The target is a glyoxalase/bleomycin resistance protein/dioxygenase superfamily protein from Roseobacteraceae.

Target sequence: MSLSHLSLLAILVPDYDAGIAFFCDMLGFDLLENTDMGAGKRWVRVAPKGAQTEFLLARAVGDQAQAIGAQGGGRVWLFLRSDDFDADYTALKAKGVHFEESPRDEPYCKVVVFRDPFGNRWDLLGPAKL

Starting nanobody, numbered sequentially along the chain: AVQLQASGGGFVQPGGSLRLSCAASGFPVILFLMGWFRQAPGKEREFVSAINWVNGKTYYADSVKGRFTISRDNSKNTVYLQMNSLRAEDTATYYCARLKTFTGGNILSSSEYAVWGQGTQVTVSS

Predicted complex (target, then binder):
């Protein structure tokens, strides 16, 4: 097998600029590409610095609008590692990120569930304990 | 710092128009429900209008429907309230505000909003 890594995961957004505002302005991800493809389509890639796997921000069209925030079927499907859980939790909360619970101190790491503006559910994960 | 700055108030005759502006810094307005409230002397703040750009919905108090239009300009990180056909009862200090989180409860209640601008006075008098 010569498969090496996942390249892109597509996240449906209602608007490319709303997606960029969340991922880049609020989460601090890099805007790696923002290419006009014509006809209202853009190729928008965002990722944490140094990440192998990137997000493609895909503007939902037609029936896809119903899938915004629903790509995980109501489950947490996005998992974001933090090098300093308490600092990042405090900063995100101050910015207005909606946390669904108080942080939990699990045997494997600190964890807390949050919602992004599009309705996706995320785990914020602290450094691994094991 | 997270800040809101409301402006554009003034004196106007009944039937006149004004446009209020609410400039935001420290957060992108495109991600939040943004609202306008007003308060006349001796009264509680009352809901006027709100915009949630993410789902495209706009909201208006019954007393202003058809006369006021809320909008935003993402490039300027600013929300606007276009006020037409102004009446004496529209006289108040107008405040813009941001909902506490991306999602909200009772958007008509001022207690659901965390970030408030300074007010701008609107006076409608003949």
């Amino acid at each position: 097998m010569s498969l090496s890594h996942l390249s892109l995961l597509a996240i449906l957004v209602p608007d490319y600029d709303a997606g960029i505002a969340f991922f880049c302005d609020m989460l601090g991800f890099d805007l790696l590409e923002n290419t006009d493809m014509g006809a209202g389509k853009r190729w928008v890639r965002v990722a944490p610095k140094g990440a192998q796997t990137e997000f493609l921000l895909a503007r939902a069209v037609g029936d896809q609008a119903q899938a915004i925030g629903a790509q995980g079927g109501g489950r947490v499907w996005l998992f974001l590692r933090s090098d300093d859980f308490d600092a990042d939790y405090t900063a995100l909360k101050a910015k207005g990120v909606h946390f669904e619970e108080s942080p939990r101190d699990e045997p494997y790491c600190k964890v807390v569930v949050f919602r992004d503006p599009f309705g996706n559910r995320w785990d914020l994960l602290g450094p691994a304990k094991l | 710092a997270v800040q809101l700055q409301a402006s554009g108030g003034g004196f106007v005759q009944p039937g006149g128009s004004l446009r209020l502006s609410c400039a935001a810094s420290g957060f992108p307005v495109i991600l939040f429900l943004m609202g306008w409230f007003r308060q006349a002397p001796g009264k509680e703040r009352e809901f006027v209008s709100a915009i949630n750009w993410v789902n495209g919905k706009t909201y208006y108090a019954d007393s202003v429907k058809g006369r006021f239009t809320i909008s935003r300009d993402n490039s300027k990180n600013t929300v606007y309230l276009q006020m037409n056909s102004l009446r004496a009862e529209d006289t108040a200090t107008y405040y813009c505000a941001r909902l506490k989180t991306f999602t909200g409860g009772n958007i008509l209640s001022s207690s659901e909003y965390a970030v408030w601008g300074q007010g701008t006075q609107v006076t409608v008098s003949s």

All structures and outcomes here come from computed predictions, not from measurements.

## Design 1

Problem: What happens on swapping the binder's threonine 103 to isoleucine, in CDR3?

Solution: The swap is predicted to be neutral. Thr103 has no stable contact, whereas Ile103 rests against target His98 and Arg115, and binder Thr101 gains target Gly96. These added contacts bring no clear advantage, so the starting design remains the parent, the best so far and the base for further swaps.

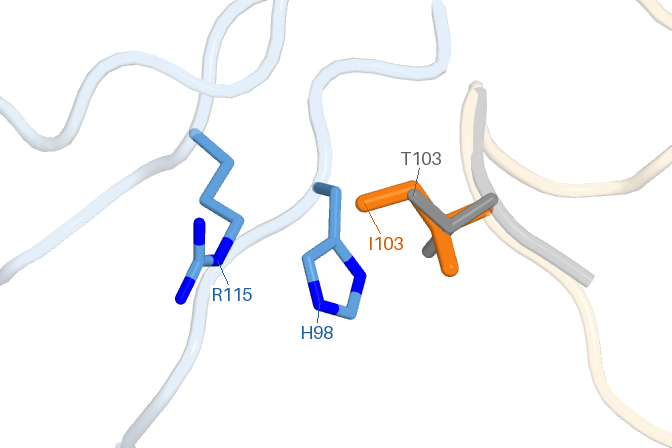
Threonine 103 (gray) to isoleucine (orange), with target His98 and Arg115 (blue). These views use one predicted model apiece and draw its polar contacts as dashes; the text goes by what most predictions agree on, which may be fewer bonds.

## Design 2

Problem: How does the binder fare with tryptophan 53 to arginine, in CDR2?

Solution: This is predicted to be beneficial. Trp53 lies against target Asp15, while Arg53 instead hydrogen-bonds to the backbone of target Pro117. Binder Val54 also gains target Ala18. A flexible hydrogen-bond donor may suit this loop better than a bulky ring. Arg53 is carried forward.

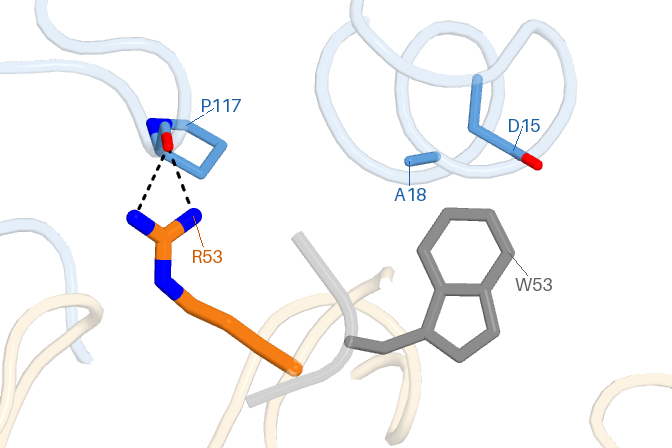
Tryptophan 53 to arginine, with target Asp15, Ala18 and Pro117.

## Design 3

Problem: What follows from two CDR1 swaps, glycine 26 to glutamine and leucine 31 to isoleucine?

Solution: The pair is predicted to be strongly deleterious, and the parent stays. Gln26 loses glycine's faint contact with target Lys95. Ile31 keeps leucine's target partners, Ala18, Ala21, Phe22, Met26 and Pro117, but binder Ile30 loses target Asp17, while binder Thr101 gains target His98. Lost glycine flexibility or altered branching could disturb CDR1, but neither swap is isolated.

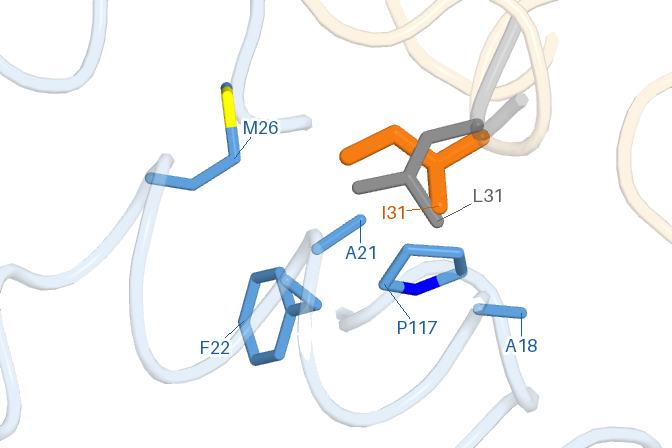
Leucine 31 to isoleucine, with target Ala18, Ala21, Phe22, Met26 and Pro117.

## Design 4

Problem: What is the effect of phenylalanine 102 to isoleucine, in CDR3?

Solution: The predicted effect is strongly deleterious. Phe102 covers target Phe22, Met26, Val97, Asp116 and Pro117, and with Ile102 the binder cannot be placed reliably. Hydrophobicity alone is apparently insufficient here. The parent is kept.

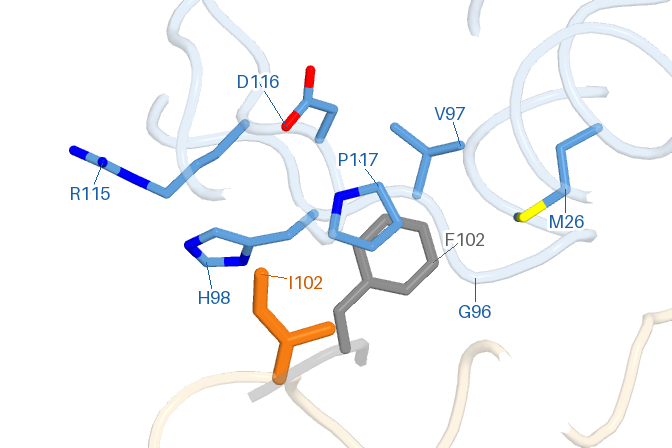
Phenylalanine 102 to isoleucine, with target Met26, Val97, Asp116 and Pro117.

## Design 5

Problem: How does valine 54 to isoleucine in CDR2 combine with lysine 100 to alanine in CDR3?

Solution: Together they are predicted to be beneficial, and both enter the parent. Ile54 retains valine's contacts with target Pro14 and Ala18 and adds Phe118. Binder residue 100 only grazes target Gly96 either way. The extra carbon reaching an aromatic ring is a plausible explanation, though Ala100 may contribute.

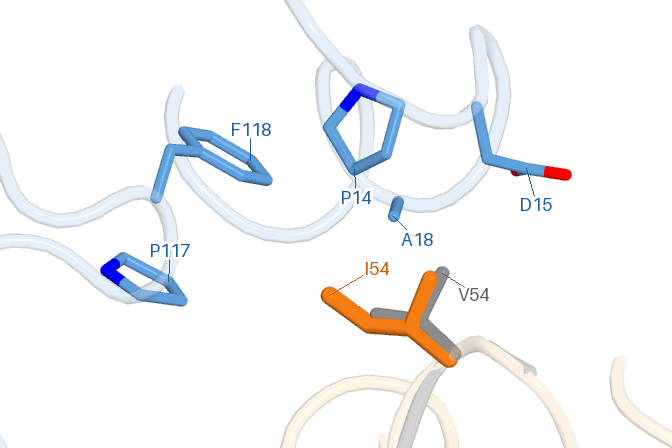
Valine 54 to isoleucine, with target Pro14, Ala18 and Phe118.

## Design 6

Problem: What if CDR3 takes both phenylalanine 102 to threonine and threonine 103 to isoleucine?

Solution: The combination is predicted to be beneficial. Thr102 gives up target Phe22, Val97 and Asp116, keeps Met26 and Pro117, and forms a backbone-to-backbone hydrogen bond with Gly96. Ile103 again reaches target His98 and Arg115.

Removing the ring may let the two backbones meet. Since Ile103 alone is neutral in an earlier parent, Thr102 probably matters, though perhaps only in partnership. Both swaps are carried forward.

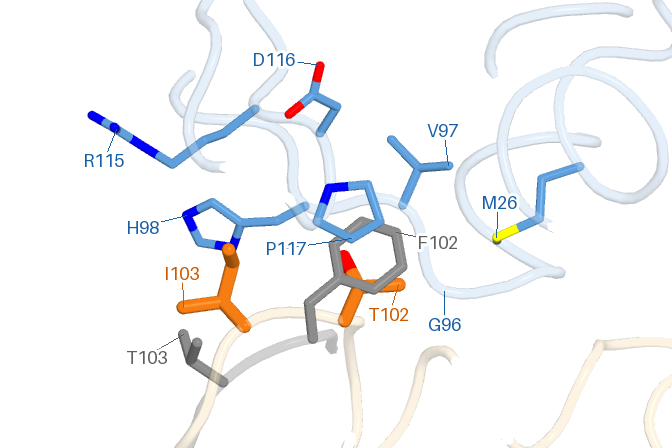
Phenylalanine 102 to threonine and threonine 103 to isoleucine, with target Met26, Gly96, His98, Arg115 and Pro117.

## Design 7

Problem: How does isoleucine 30 to threonine, in CDR1, compare with the parent?

Solution: It is predicted to be strongly deleterious and is dropped. Ile30 sits against Asp17 and Ala18 on a target helix, while Thr30 yields no dependable model of the complex. Threonine is similarly branched but smaller and more polar, suggesting that nonpolar bulk matters here.

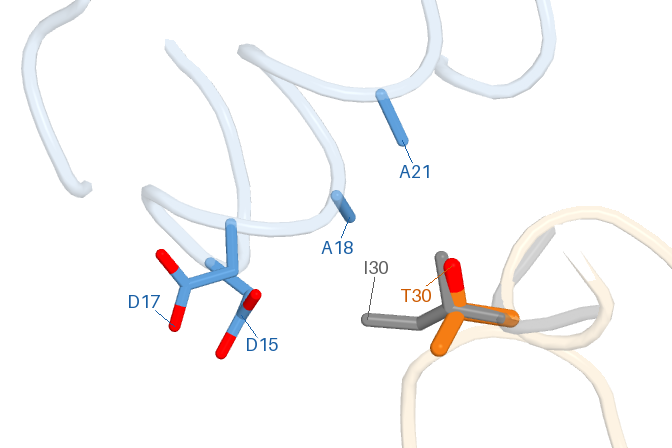
Isoleucine 30 to threonine, overlaid on the parent's pose, with target Asp17 and Ala18.

## Design 8

Problem: What comes of isoleucine 54 to leucine in CDR2, together with threonine 102 to methionine in CDR3?

Solution: A strongly deleterious result is predicted, so neither is kept. Where Ile54 fits against target Pro14, Ala18 and Phe118, Leu54 merely brushes Ala18, Pro117 and Phe118. Met102 preserves threonine's contacts and adds target Phe22 and Val97, while binder Ile30 loses target Asp17. Looser packing in CDR2 may explain part of the cost.

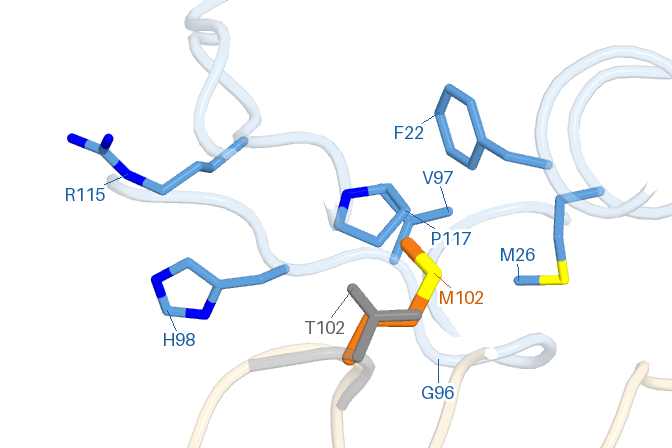
Threonine 102 to methionine, with target Phe22, Met26, Gly96, Val97 and Pro117.

## Design 9

Problem: How does the binder respond to phenylalanine 32 to leucine in CDR1, plus isoleucine 103 to threonine in CDR3?

Solution: These swaps are predicted to be strongly deleterious. In the parent, Phe32 meets target Met26 and Gly96, and Ile103 meets target His98 and Arg115. With both reduced, the binder's placement becomes uncertain. Lost nonpolar surface is a likely cause, though each swap's share is unknown. The parent stands.

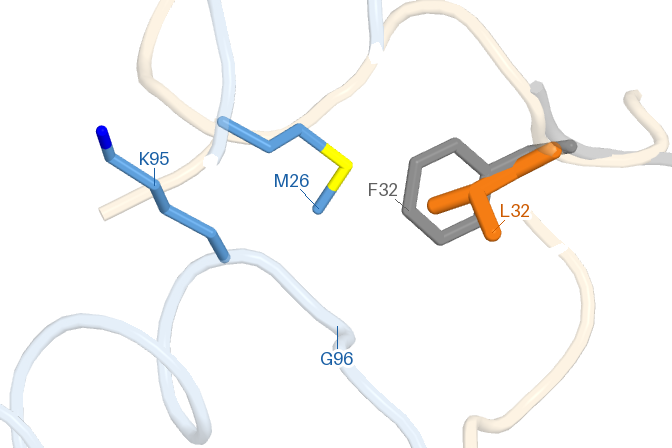
Phenylalanine 32 to leucine, overlaid on the parent's pose, with target Met26, Lys95 and Gly96.

## Design 10

Problem: What does the CDR3 swap threonine 102 to methionine do alone?

Solution: It is predicted to be deleterious, and Thr102 stays. Met102 keeps target Met26, Pro117 and the backbone bond to Gly96, and adds Phe22 and Val97, so the contacts do not explain the decline. The larger drop in design 8 suggests that Leu54 carries its own cost.

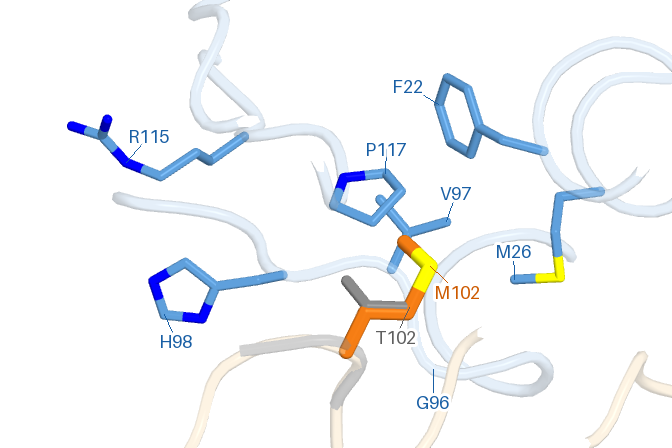
Threonine 102 to methionine, with target Phe22, Met26, Gly96, Val97 and Pro117.

## Design 11

Problem: What results from leucine 31 to valine, in CDR1?

Solution: Valine is predicted to be strongly deleterious. It holds target Ala18 and Pro117 but loses Ala21, Phe22 and Met26, probably being too short to span this nonpolar helix face. Binder Ile54 gains target Pro117 and binder Thr101 hydrogen-bonds to target His98, without making up the loss. The parent keeps Leu31.

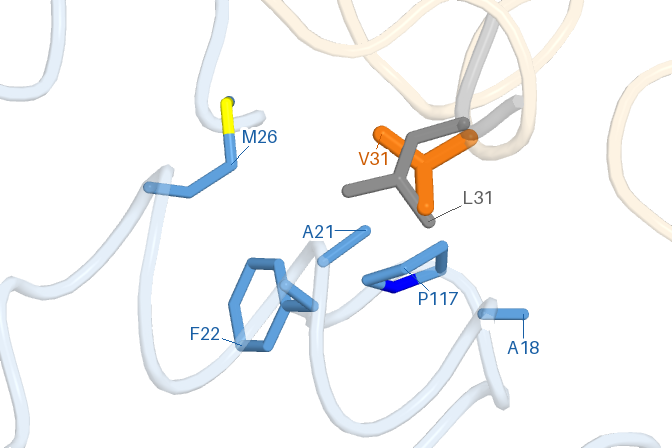
Leucine 31 to valine, with target Ala18, Ala21, Phe22, Met26 and Pro117.

## Design 12

Problem: At the same binder position, what about leucine 31 to threonine?

Solution: This too is predicted to be strongly deleterious and is discarded. Leucine's packing between the target helix and Pro117 gives way to an uncertain complex. Threonine shares valine's short reach and adds a hydroxyl, which is probably costly to bury among nonpolar side chains.

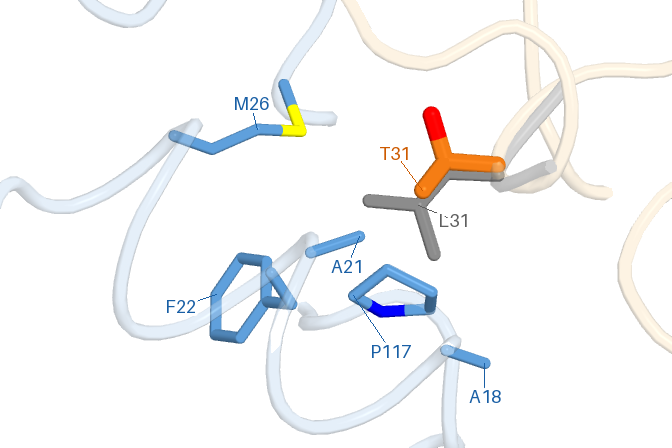
Leucine 31 to threonine, overlaid on the parent's pose, with target Ala18, Ala21, Phe22, Met26 and Pro117.

## Design 13

Problem: What happens when phenylalanine 32 to serine in CDR1 accompanies threonine 102 to glutamine in CDR3?

Solution: The predicted outcome is strongly deleterious, leaving the parent unchanged. Both original residues engage target Met26 and Gly96, and no reliable arrangement emerges after the swaps. Serine removes an aromatic surface and glutamine brings a longer polar side chain beside it, so either could be responsible.

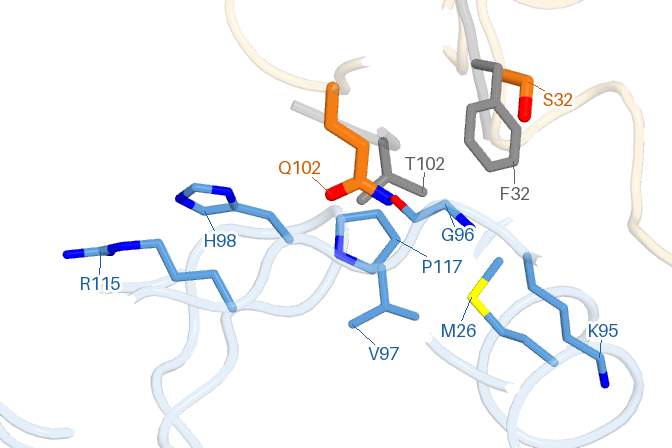
Phenylalanine 32 to serine and threonine 102 to glutamine, with target Met26, Gly96 and Pro117.

## Design 14

Problem: How do proline 28 to serine in CDR1 and isoleucine 54 to leucine in CDR2 fare together?

Solution: They are predicted to be strongly deleterious, and neither is retained. Pro28 lies on target Ala21, Asp25 and Met26, whereas Ser28 only skims the first two. Leu54 keeps target Pro14 and Phe118 but trades Ala18 for Pro117.

Binder Ile30, Phe32 and Arg98 also lose their respective contacts with target Asp17, Met26 and Lys95. Such scattered losses could mean that proline's rigid ring organizes CDR1, although Leu54 is suspect too.

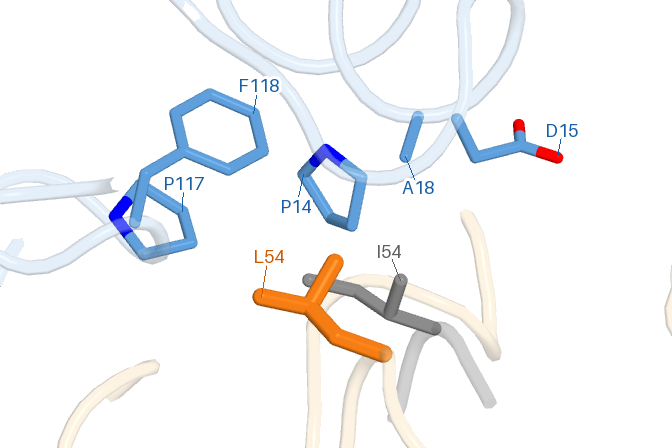
Isoleucine 54 to leucine, with target Pro14, Ala18, Pro117 and Phe118.

## Design 15

Problem: What is the effect of leucine 33 to serine, in CDR1?

Solution: Serine is predicted to be beneficial and joins the parent. Neither residue consistently touches the target, so contacts do not explain the gain. An indirect effect on loop shape is possible.

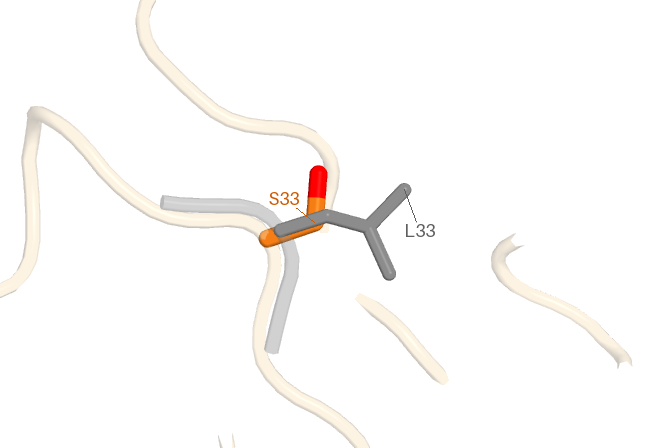
Leucine 33 to serine, with no target residue near enough to draw.

## Design 16

Problem: How does the binder fare with leucine 31 to arginine, in CDR1?

Solution: Arginine is predicted to be strongly deleterious, and Leu31 stays. The binder no longer has a trustworthy position on the target. A long, charged side chain probably cannot settle into leucine's nonpolar site around target Phe22 and Met26.

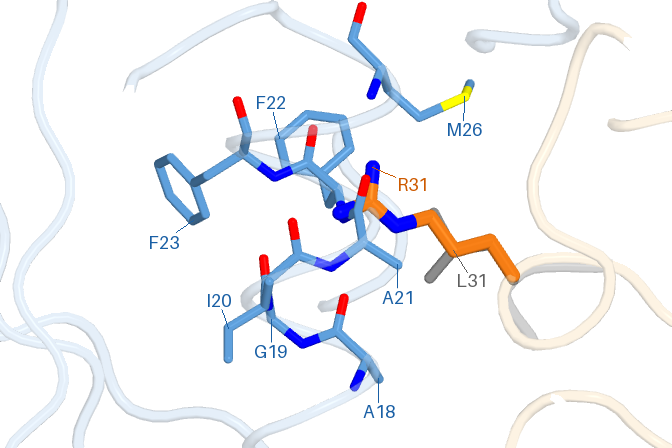
Leucine 31 to arginine, overlaid on the parent's pose, with target Ala18, Ala21, Phe22 and Met26.

## Design 17

Problem: What follows from isoleucine 54 to threonine, in CDR2?

Solution: The swap is predicted to be strongly deleterious, so the parent is retained. Ile54 touches target Pro14, Ala18 and Phe118, while Thr54 makes no lasting contact. A smaller, polar side chain seems poorly matched to this hydrophobic patch.

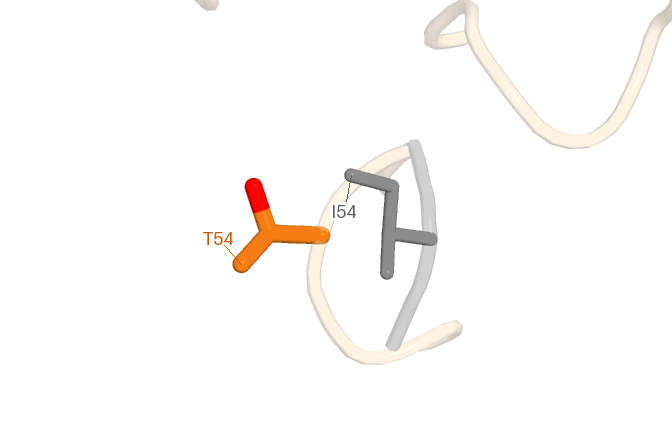
Isoleucine 54 to threonine, with the parent overlaid on the new pose and no target residue near enough to draw.

## What the target favors

Design 15 is the best overall and is predicted to be far better than the start. It carries Ser33, Arg53, Ile54, Ala100, Thr102 and Ile103, and its interface is modelled with confidence.

Final sequence: AVQLQASGGGFVQPGGSLRLSCAASGFPVILFSMGWFRQAPGKEREFVSAINRINGKTYYADSVKGRFTISRDNSKNTVYLQMNSLRAEDTATYYCARLATTIGGNILSSSEYAVWGQGTQVTVSS

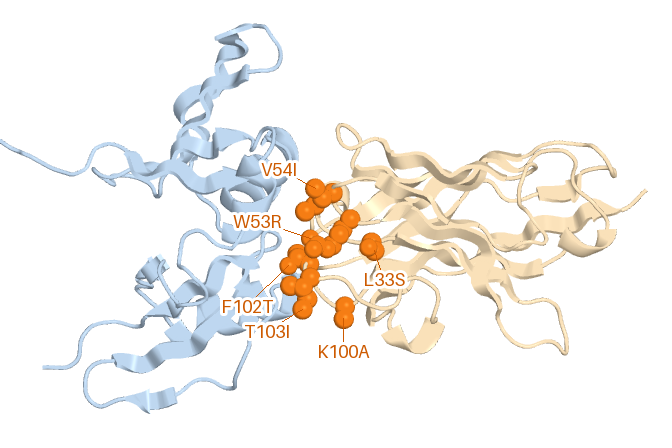
The final complex, with the target pale blue, the binder pale orange and side chains differing from the start as orange spheres.

The predictions favor nonpolar CDR1 side chains against the target's helical surface from Asp17 to Met26. Binder Leu31 is central and Ile30 supports it, while the evidence for Pro28 and Phe32 comes from paired swaps. In CDR2, they favor Arg53 donating a hydrogen bond to the backbone of target Pro117, and Ile54 covering target Pro14, Ala18 and Phe118.

Along the target's Lys95 to His98 stretch, the preferred binder makes hydrogen bonds to the backbone through Arg98 and Thr102, with Thr101 and Ile103 against target His98. Small Thr102 is favored in the company of Ile103, and binder Ser33 helps without direct contact.

The predictions argue against short or charged replacements at binder position 31, threonine at 30 or 54, isoleucine or methionine at 102, and probably leucine at 54. They favor a particular fit at each position, and added contacts alone do not ensure a better design.